# Fitting a nanobody to a TlpA family reductase

How does a binder grip a surface that is part oily and part charged? On this TlpA family protein disulfide reductase from Micrococcales, valines, isoleucines and phenylalanines sit among arginines, lysines and glutamines. Covering the nonpolar groups means displacing water without leaving their polar neighbours short of partners.

Target sequence: MTTDHPGKVVVVNVWASWCGPCRKEAPDLAAASRDTAKTARFVGLNIRDDREAAQAFTRAFKTPYPSIFDPEGKQLVKFSGQLSTTAIPTTLVIDRAGRSAARITGPVDRDTLAALITDTANGK

Starting nanobody (VHH): EVQLQASGGGLVQAGGSLRLSCAASGSDIDDLIMAWYRQSPGKERELVAKSSVIFRKYADSVKGRFTISNDAAKNTVDLQMNSLKPEDTAVYYCNAEKLSWVGEPPTDDDVWGQGTQVTVSS

Predicted complex (target, then binder):
């Protein structure tokens, strides 16, 4: 029997450049990403936005991880039941087996997110 | 530009296992939406499993039996097929499409690998 568990925890952050709470959490996300770089991979999901505005956001906040450009929500709908097109920011934590482990609606705090990632990586 | 090579097919008894591999060249698999499709004679090609850096999706008929996984070091996407049934007999194809990234303009490169035959005997 082959068991595939080599992946990292995946953190998906749904955001837009015009979203005030997204700007508020951006430094905490960047810090949490660096704190957990060995155990987690961060990927942004930029929705309902303009590419140039989204690029300006990532430069301004020095976002250390890439974001998928998804202005019409085509990638977002693949998370049906887990993510909403109207609830941003939202952070989804996916365990090493690819299962949704946590969903946070609203801005995240660096230390709280890093602890959640660590717990998820450890199977909690 | 992106090229895909599928391998790992073969003949197996019902209840057995096979592992398919799709090697990508010309792009990092983390920039791709990778998928496995299958087609039986006289039927339409159907999605089996799809994977990207943010999601995995499976057809209902294979959930719990098949697992898609990425290997960034080998630049491959694999399909582990367990508890195989005669109904899984088909030519299996891998497919790749590039993700659209905020930091880079997209290219429209949807590509298919050559098929690999899977035959499950009863």
């Amino acid at each position: 029997m082959t068991t595939d568990h080599p992946g990292k925890v995946v953190v998906v952050n749904v955001w837009a450049s015009w979203c005030g709470p997204c700007r508020k959490e951006a430094p905490d996300l960047a810090a949490a990403s660096r704190d957990t770089a060995k155990t987690a991979r961060f990927v942004g999901l930029n929705i309902r936005d303009d590419r140039e505005a989204a690029q300006a956001f990532t430069r301004a906040f020095k976002t250390p991880y890439p974001s998928i450009f998804d202005p019409e929500g085509k990638q977002l709908v693949k998370f049906s039941g887990q993510l909403s097109t109207t609830a941003i920011p939202t952070t989804l934590v996916i365990d090493r087996a690819g299962r949704s482990a946590a969903r946070i609606t609203g801005p995240v705090d660096r230390d709280t997110l890093a602890a959640l990632i660590t717990d998820t990586a450890n199977g909690k | 530009e992106v090229q895909l090579q599928a391998s790992g097919g073969g003949l197996v008894q019902a209840g057995g296992s096979l592992r398919l591999s799709c090697a990508a060249s010309g792009s990092d698999i983390d920039d791709l939406i990778m998928a496995w499709y299958r087609q039986s004679p006289g039927k339409e090609r159907e999605l089996v499993a799809k994977s990207s850096v943010i999601f995995r999706k499976y057809a209902d008929s294979v959930k719990g039996r098949f697992t898609i996984s990425n290997d960034a070091a080998k630049n491959t996407v694999d399909l582990q097929m367990n508890s195989l049934k005669p109904e899984d007999t088909a030519v299996y194809y891998c497919n790749a499409e590039k993700l659209s990234w905020v930091g880079e303009p997209p290219t429209d490169d949807d590509v298919w690998g050559q098929g690999t035959q899977v035959t499950v005997s009863s």

All structures and binding outcomes here are computed predictions, not measurements. Numbering runs sequentially along each chain, without an antibody scheme, and residues belong to the nanobody unless marked as the target's. Each variant is built on and compared with the baseline, the best design so far.

## Asparagine in place of Val102

Val102, in CDR3, nestles against the target's Asn46, Ala54, Gln55, Ser67 and Phe69, making backbone hydrogen bonds with Gln55 and Ser67. Does binding drop with asparagine?

Result: Yes, predicted binding drops. No reliable pose emerges, so contacts cannot explain why, but a polar amide may be costly to bury here.

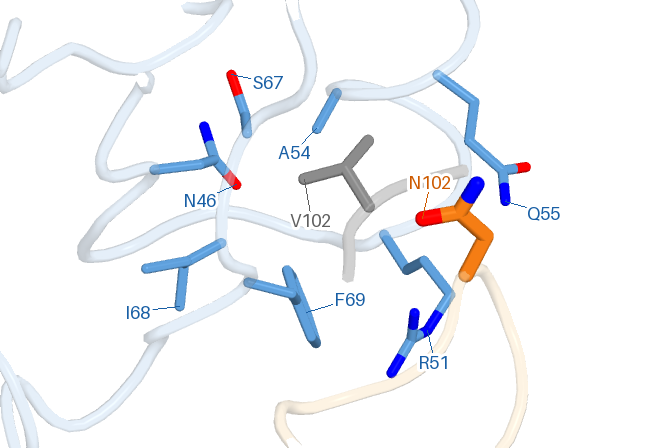
Asparagine in place of Val102, overlaid on the earlier pose near target Asn46, Gln55 and Phe69, with the old side chain gray, the new orange and the target blue. Here and below, any dashes link polar atoms that lie close in one sampled model; the text follows the consensus of the predictions, so the two can differ.

## Isoleucine in place of Asp31

Asp31, in CDR1, has no consistent contact with the target. Would skipping this edit mean missing a better binder?

Result: No, predicted binding is about the same. Isoleucine finds no steady partner either, although Leu99 now meets the target's Gln75. The baseline stays.

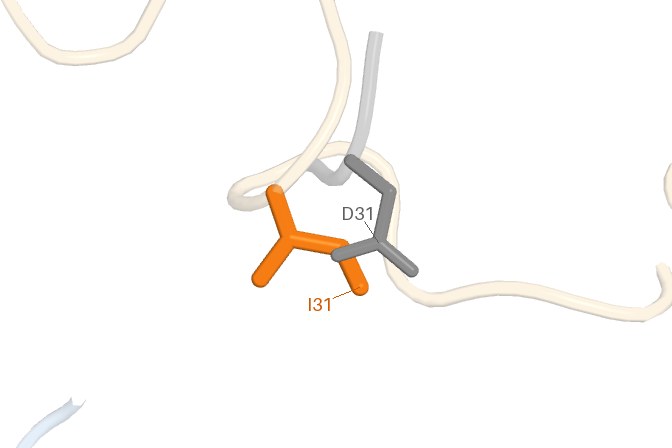
Isoleucine in place of Asp31, with no target residue near enough to draw.

## Tyrosine in place of Pro106

Pro106, in CDR3, only grazes the target's Arg51. Is the tyrosine variant at least as good as the baseline?

Result: Yes, it matches the baseline in the prediction, without replacing it. Tyrosine also just brushes that arginine, so its ring seems to add little.

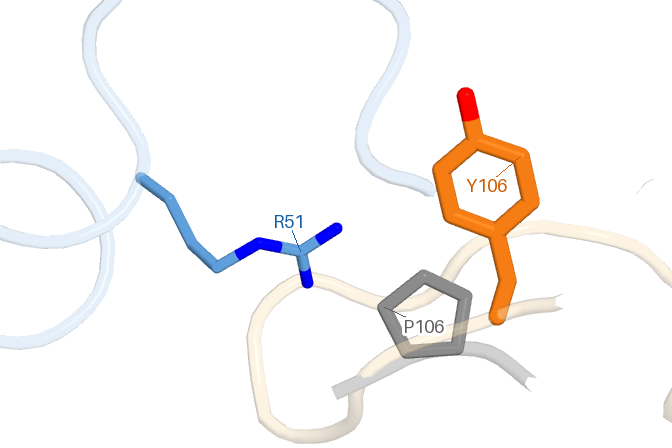
Tyrosine in place of Pro106, beside target Arg51.

## Glutamate in place of Asp30

Asp30, in CDR1, rests against the target's Arg41 and forms a salt bridge with it. What is the verdict on a longer acid?

Result: Neutral, as modelled. Glutamate keeps both interactions, suggesting that the flexible arginine accommodates either length. Aspartate stays.

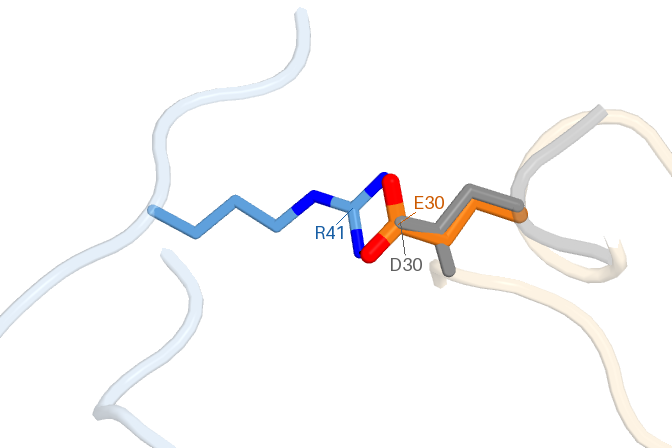
Glutamate in place of Asp30, beside target Arg41.

## Proline in place of Ser100

Ser100, in CDR3, hydrogen-bonds to the target's Arg51 and pairs backbone to backbone with its Phe69. Does proline bind better or worse?

Result: Far better, by prediction, and this becomes the baseline. Proline gives up the arginine bond but keeps the backbone pairing and lies against the target's Ile68, while Ile54 leaves the target's Val43. The ring may help by adding nonpolar contact and stiffening the loop.

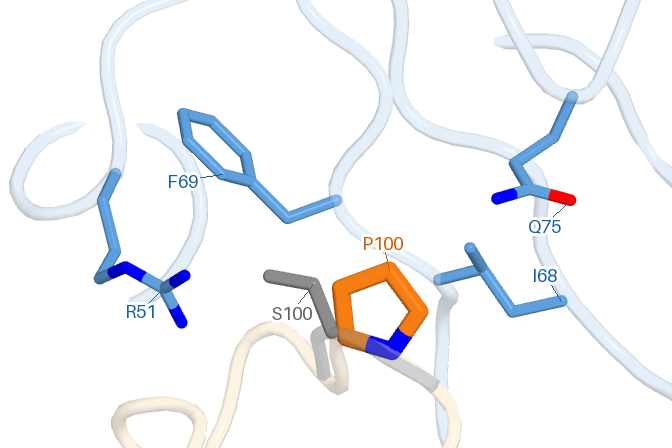
Proline in place of Ser100, with target Arg51, Ile68 and Phe69.

## Tryptophan in place of Phe55

Phe55, in CDR2, leans on Lys78 in a target helix. Does binding fall with a larger ring?

Result: No, predicted binding climbs, and tryptophan is carried forward. It keeps the lysine contact, reaches the target's Phe79 and hydrogen-bonds to its Gln75. Ile54 also gains the target's Val43 and Leu45. Indole plausibly suits this mixed patch because it offers both a broad face and an NH donor.

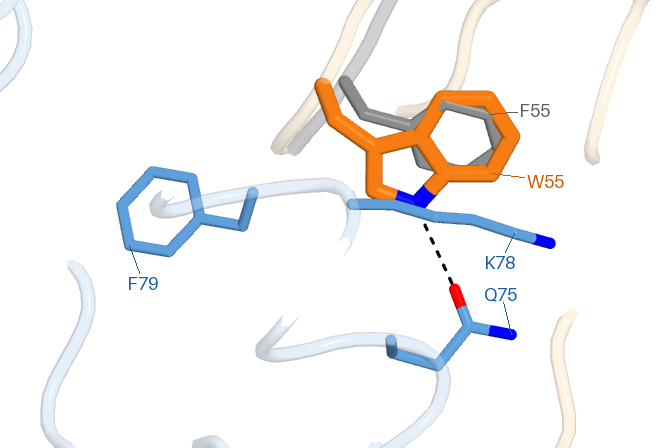
Tryptophan in place of Phe55, with target Gln75, Lys78 and Phe79.

## Isoleucine in place of Asp31, serine in place of Pro100, leucine in place of Trp101

Asp31 has no steady partner, and Pro100 contacts the target's Ile68 and Phe69. Trp101 covers the target's Val43, Pro66, Ser67 and Ile68, with a backbone bond to its Arg51. Would passing over this trio cost us a better binder?

Result: Yes, it is predicted to bind better, and all three edits enter the baseline. The pose shifts. Ser100 regains the target's Arg51, Leu101 retains the Arg51 and Ile68 contacts, and Ile31 brushes the target's Val43, Pro66 and Ile68.

Elsewhere, Asp28 settles against the target's Arg41, Asp30 against its Val10 and Val53 against its Val12, while CDR2 loses contacts with the target's Val43 and Leu45. The smaller leucine may permit this reseating, but no edit can take sole credit.

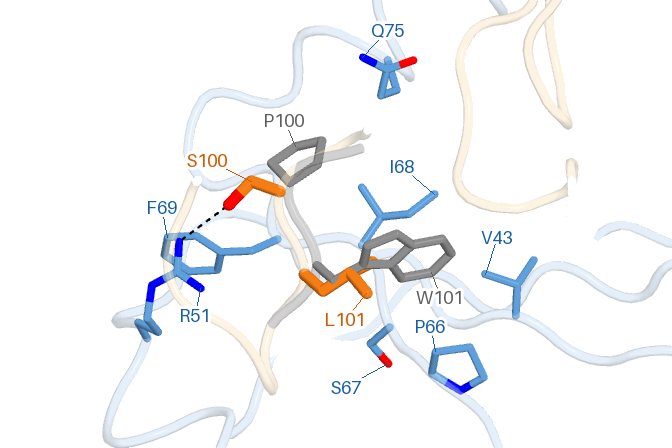
Leucine in place of Trp101 and serine in place of Pro100, with target Arg51, Ile68 and Phe69.

## Glycine in place of Val102

Val102 still occupies the niche between the target's Ala54, Gln55, Ser67 and Phe69. Can glycine at least equal the baseline?

Result: No, predicted binding falls short. Glycine merely skims the target's Gln55 and loses both backbone bonds. Removing the side chain probably empties the niche and loosens the loop.

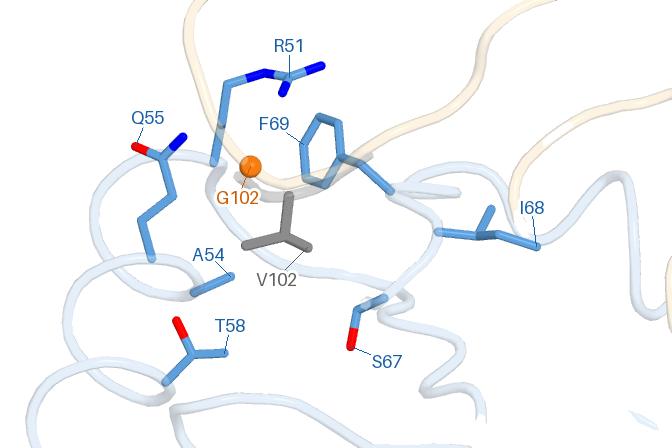
Glycine in place of Val102, with target Ala54, Gln55, Ser67 and Phe69.

## Proline in place of Ser52, phenylalanine in place of Leu99, isoleucine in place of Val102

Ser52, in CDR2, grazes the target's Gln75, Leu99 in CDR3 rests on its Ile68, and Val102 fills the niche. What is the verdict?

Result: Strongly detrimental in the prediction. The pose moves, Pro52 and Phe99 have no steady contacts, and Ile102 holds only the target's Ser67. Added bulk or an altered backbone could be responsible, and the three effects cannot be separated.

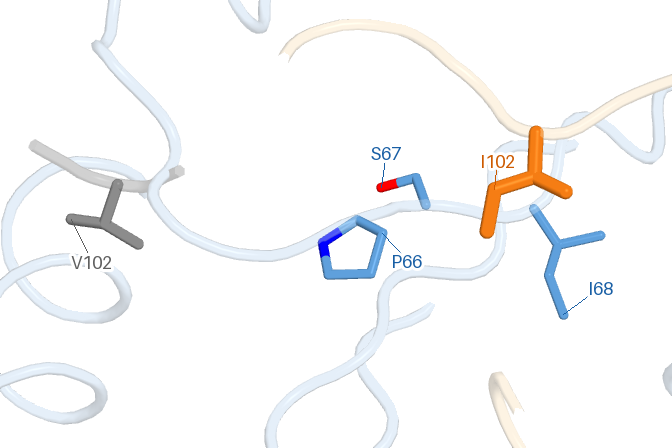
Isoleucine in place of Val102, with the old binder overlaid on the new pose near target Pro66, Ser67 and Ile68.

## Isoleucine in place of Val102

Here valine, with its backbone bonds to the target's Gln55 and Ser67, is the only residue changed. Is one extra carbon better or worse?

Result: Worse, according to the prediction. Isoleucine touches the same target residues but loses the bond to Gln55. The niche seems tight enough that even this addition nudges the backbone.

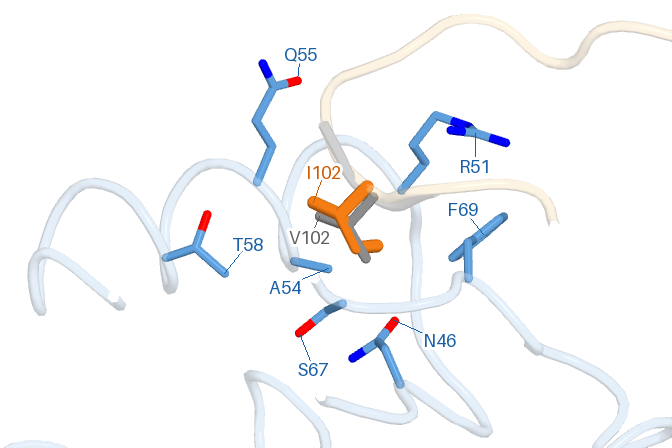
Isoleucine in place of Val102, with target Asn46, Gln55, Ser67 and Phe69.

## Tyrosine in place of Asp28, tryptophan in place of Val53, methionine in place of Ser100

Asp28, in CDR1, forms a salt bridge with the target's Arg41. Val53 sits on the target's Val10 and Val12, and Ser100 bonds to its Arg51 and Phe69. Does binding drop?

Result: Yes, predicted binding drops sharply. In a shifted pose, Tyr28 forfeits the salt bridge, Met100 loses the target's Arg51, and Trp55 loses its bond to the target's Gln75. Trp53 spreads across the target's Val10, Arg41 and Val43, apparently without making up for the combined polar losses.

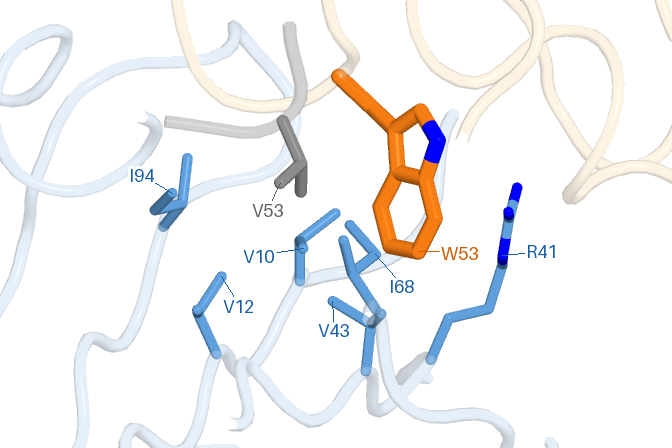
Tryptophan in place of Val53, with target Val10, Val12, Arg41 and Val43.

## Asparagine in place of Ile31

Ile31 lightly touches the target's Val43, Pro66 and Ile68. Would leaving this variant out mean overlooking a better binder?

Result: No, predicted binding declines. Asparagine makes no lasting contact, and the pose shifts, taking Val53 off the target's Val12. Isoleucine made no difference in the starting design, so its nonpolar touch probably matters only in the newer pose.

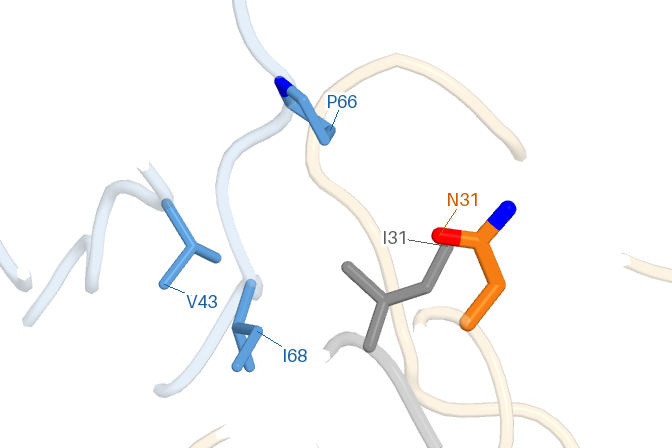
Asparagine in place of Ile31, with target Val43, Pro66 and Ile68.

## Tryptophan in place of Ile33

Ile33, in CDR1, just reaches the target's Gln75. Does tryptophan meet the baseline's standard?

Result: No, it is predicted to fall far short. The ring contacts the target's Gln75, Lys78 and Phe79, and Glu97 gains a salt bridge to that lysine. However, the binder moves, losing packing on the target's Val10, Val12 and Arg41. The ring may wedge it away from those strands.

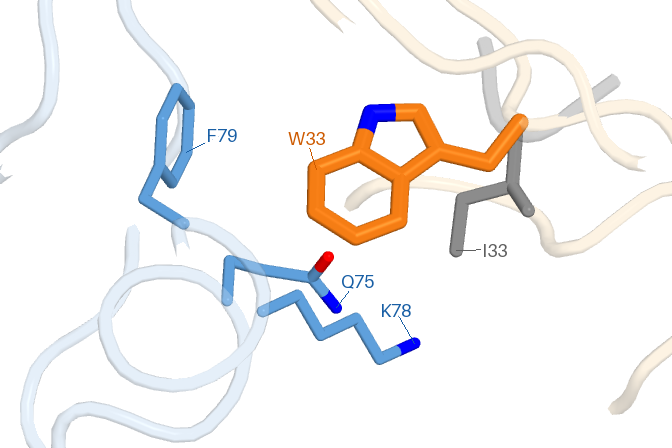
Tryptophan in place of Ile33, with target Gln75, Lys78 and Phe79.

## Tyrosine in place of Val102

Val102 sits between the target helix bearing Ala54 and Gln55 and the strand bearing Ser67 and Phe69. What is the verdict on an aromatic ring here?

Result: Severely detrimental, as computed. There is no trustworthy pose to inspect, but tyrosine is probably too large for a space where even isoleucine fares worse.

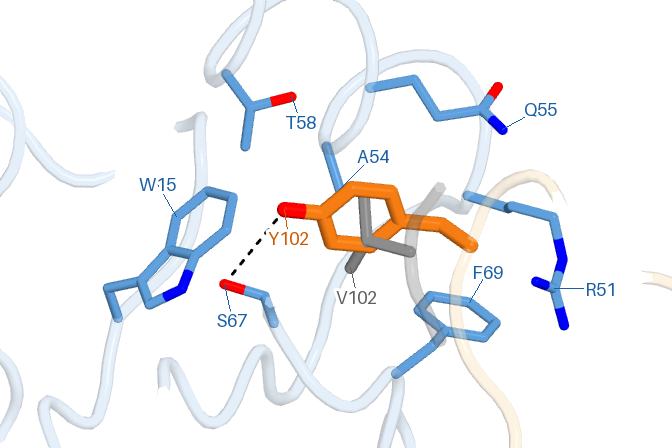
Tyrosine in place of Val102, with target Trp15, Gln55 and Phe69.

## Aspartate in place of Ile31, tyrosine in place of Trp55, isoleucine in place of Val102

Ile31 brushes the target's Val43, Pro66 and Ile68, Trp55 engages its Gln75, Lys78 and Phe79, and Val102 occupies the niche. Is this combination better or worse?

Result: Much worse, by prediction. The pose shifts and Asp31 gains a salt bridge to the target's Arg41, but Tyr55 keeps only the lysine contact. Ile102 reaches the target's Trp15 while again losing the bond to its Gln55. That edit is unfavorable alone, and the others may compound it.

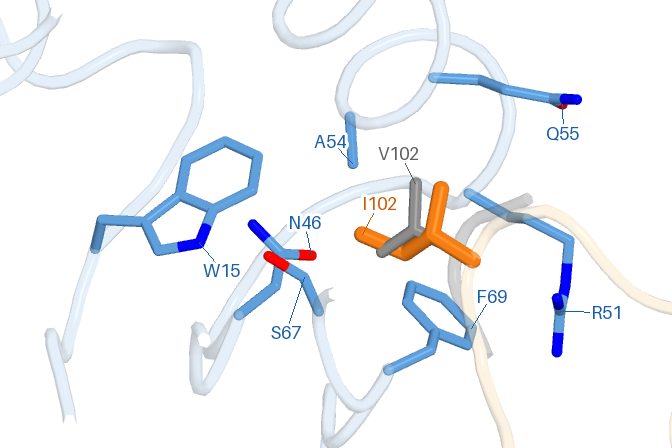
Isoleucine in place of Val102, with target Trp15, Gln55 and Phe69.

## Phenylalanine in place of Trp55

Trp55 lies against the target's Gln75, Lys78 and Phe79 and hydrogen-bonds to the glutamine. Does restoring the original ring weaken binding?

Result: Yes, predicted binding falls steeply. Phenylalanine retains only the lysine contact, and packing on the target's Val10, Val12 and Arg41 is lost elsewhere. This supports the idea that indole's reach and donor help seat the binder.

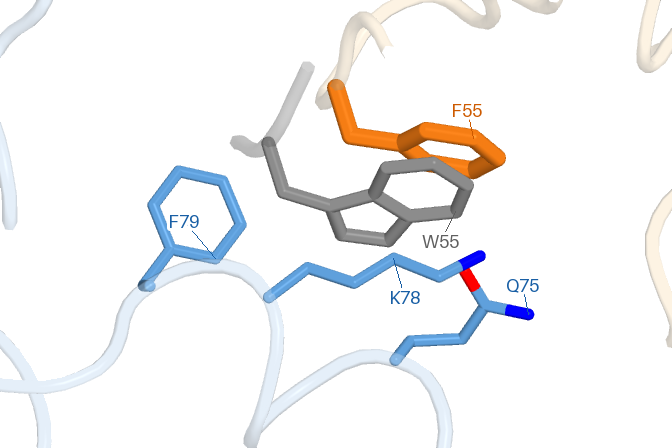
Phenylalanine in place of Trp55, with target Gln75, Lys78 and Phe79.

## Serine in place of Val53, aspartate in place of Leu101, serine in place of Glu104

Val53 covers the target's Val10 and Val12, and Leu101 its Ile68. Leu101 and Glu104, both in CDR3, make backbone bonds to the target's Arg51. Would discarding this set mean missing a better binder?

Result: No, predicted binding declines drastically, with no dependable pose. Putting polar groups against two nonpolar patches is a plausible cause, though no edit is isolated.

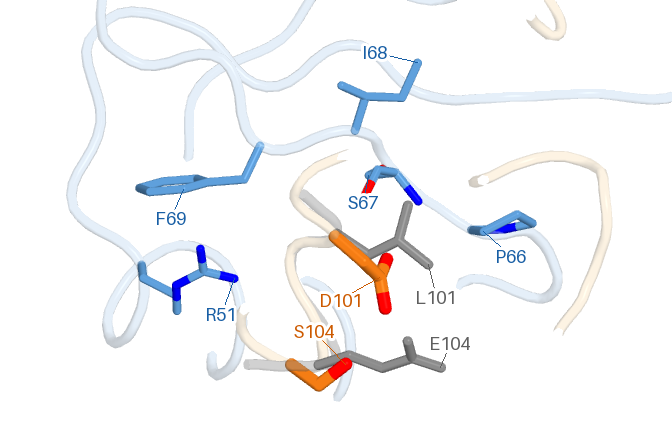
Aspartate in place of Leu101 and serine in place of Glu104, with target Arg51, Ile68 and Phe69.

## Alanine in place of Gly103

Gly103, in CDR3, makes only glancing contact with the target's Gln55. Does alanine at least match the baseline?

Result: Yes, it surpasses it in the prediction and is kept. Its backbone hydrogen-bonds to that glutamine, and Pro105 settles against the target's Arg51. The methyl group may steer the loop toward a suitable shape.

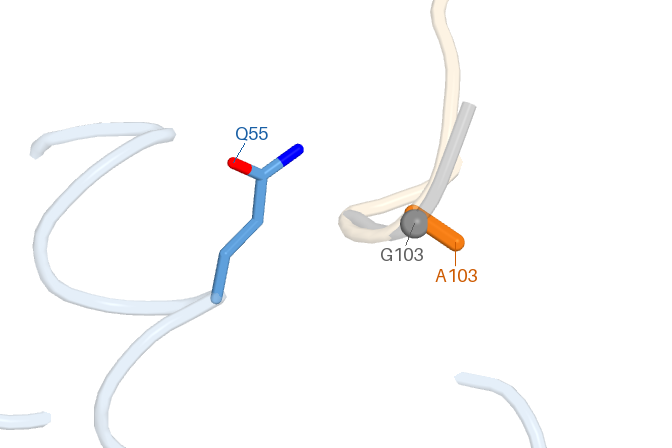
Alanine in place of Gly103, beside target Gln55.

## What this target wants from a binder

That last variant is the best overall, with a confidently modelled interface and far better predicted binding than the start. It carries isoleucine in place of Asp31, tryptophan in place of Phe55, leucine in place of Trp101 and alanine in place of Gly103.

Final sequence: EVQLQASGGGLVQAGGSLRLSCAASGSDIDILIMAWYRQSPGKERELVAKSSVIWRKYADSVKGRFTISNDAAKNTVDLQMNSLKPEDTAVYYCNAEKLSLVAEPPTDDDVWGQGTQVTVSS

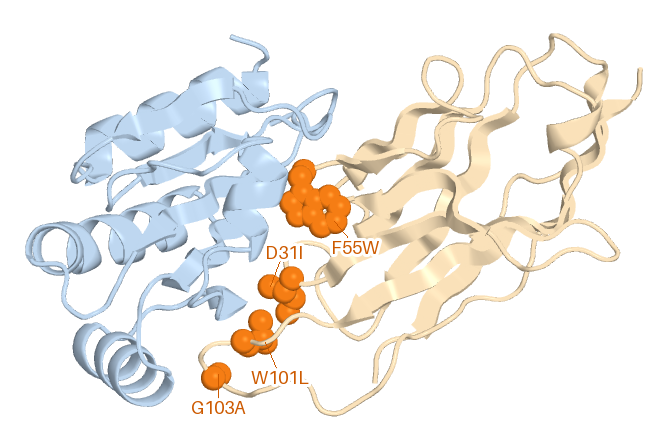
The final complex, with the target pale blue, the binder pale orange and the changed side chains as orange spheres.

The predictions favor a CDR3 whose backbone bonds to the target's Arg51, Gln55, Ser67 and Phe69. Position 102 wants a compact, branched, nonpolar side chain: valine beats every replacement tried. Alanine suits 103, while 100 can take proline or serine, depending on its surroundings.

They also favor tryptophan at 55, facing the target's Gln75 and Lys78, and aliphatic residues at 31, 53, 54, 99 and 101 over the nonpolar surface that includes the target's Val10, Val12, Pro66 and Ile68. Acids at 28 and 30 pair with the target's Arg41. Several of these preferences rest on contacts or combined edits alone.

The models argue against a bulky ring at 33 or 102, polar residues over the nonpolar patches, and new contacts that come at the price of unseating the rest of the binder.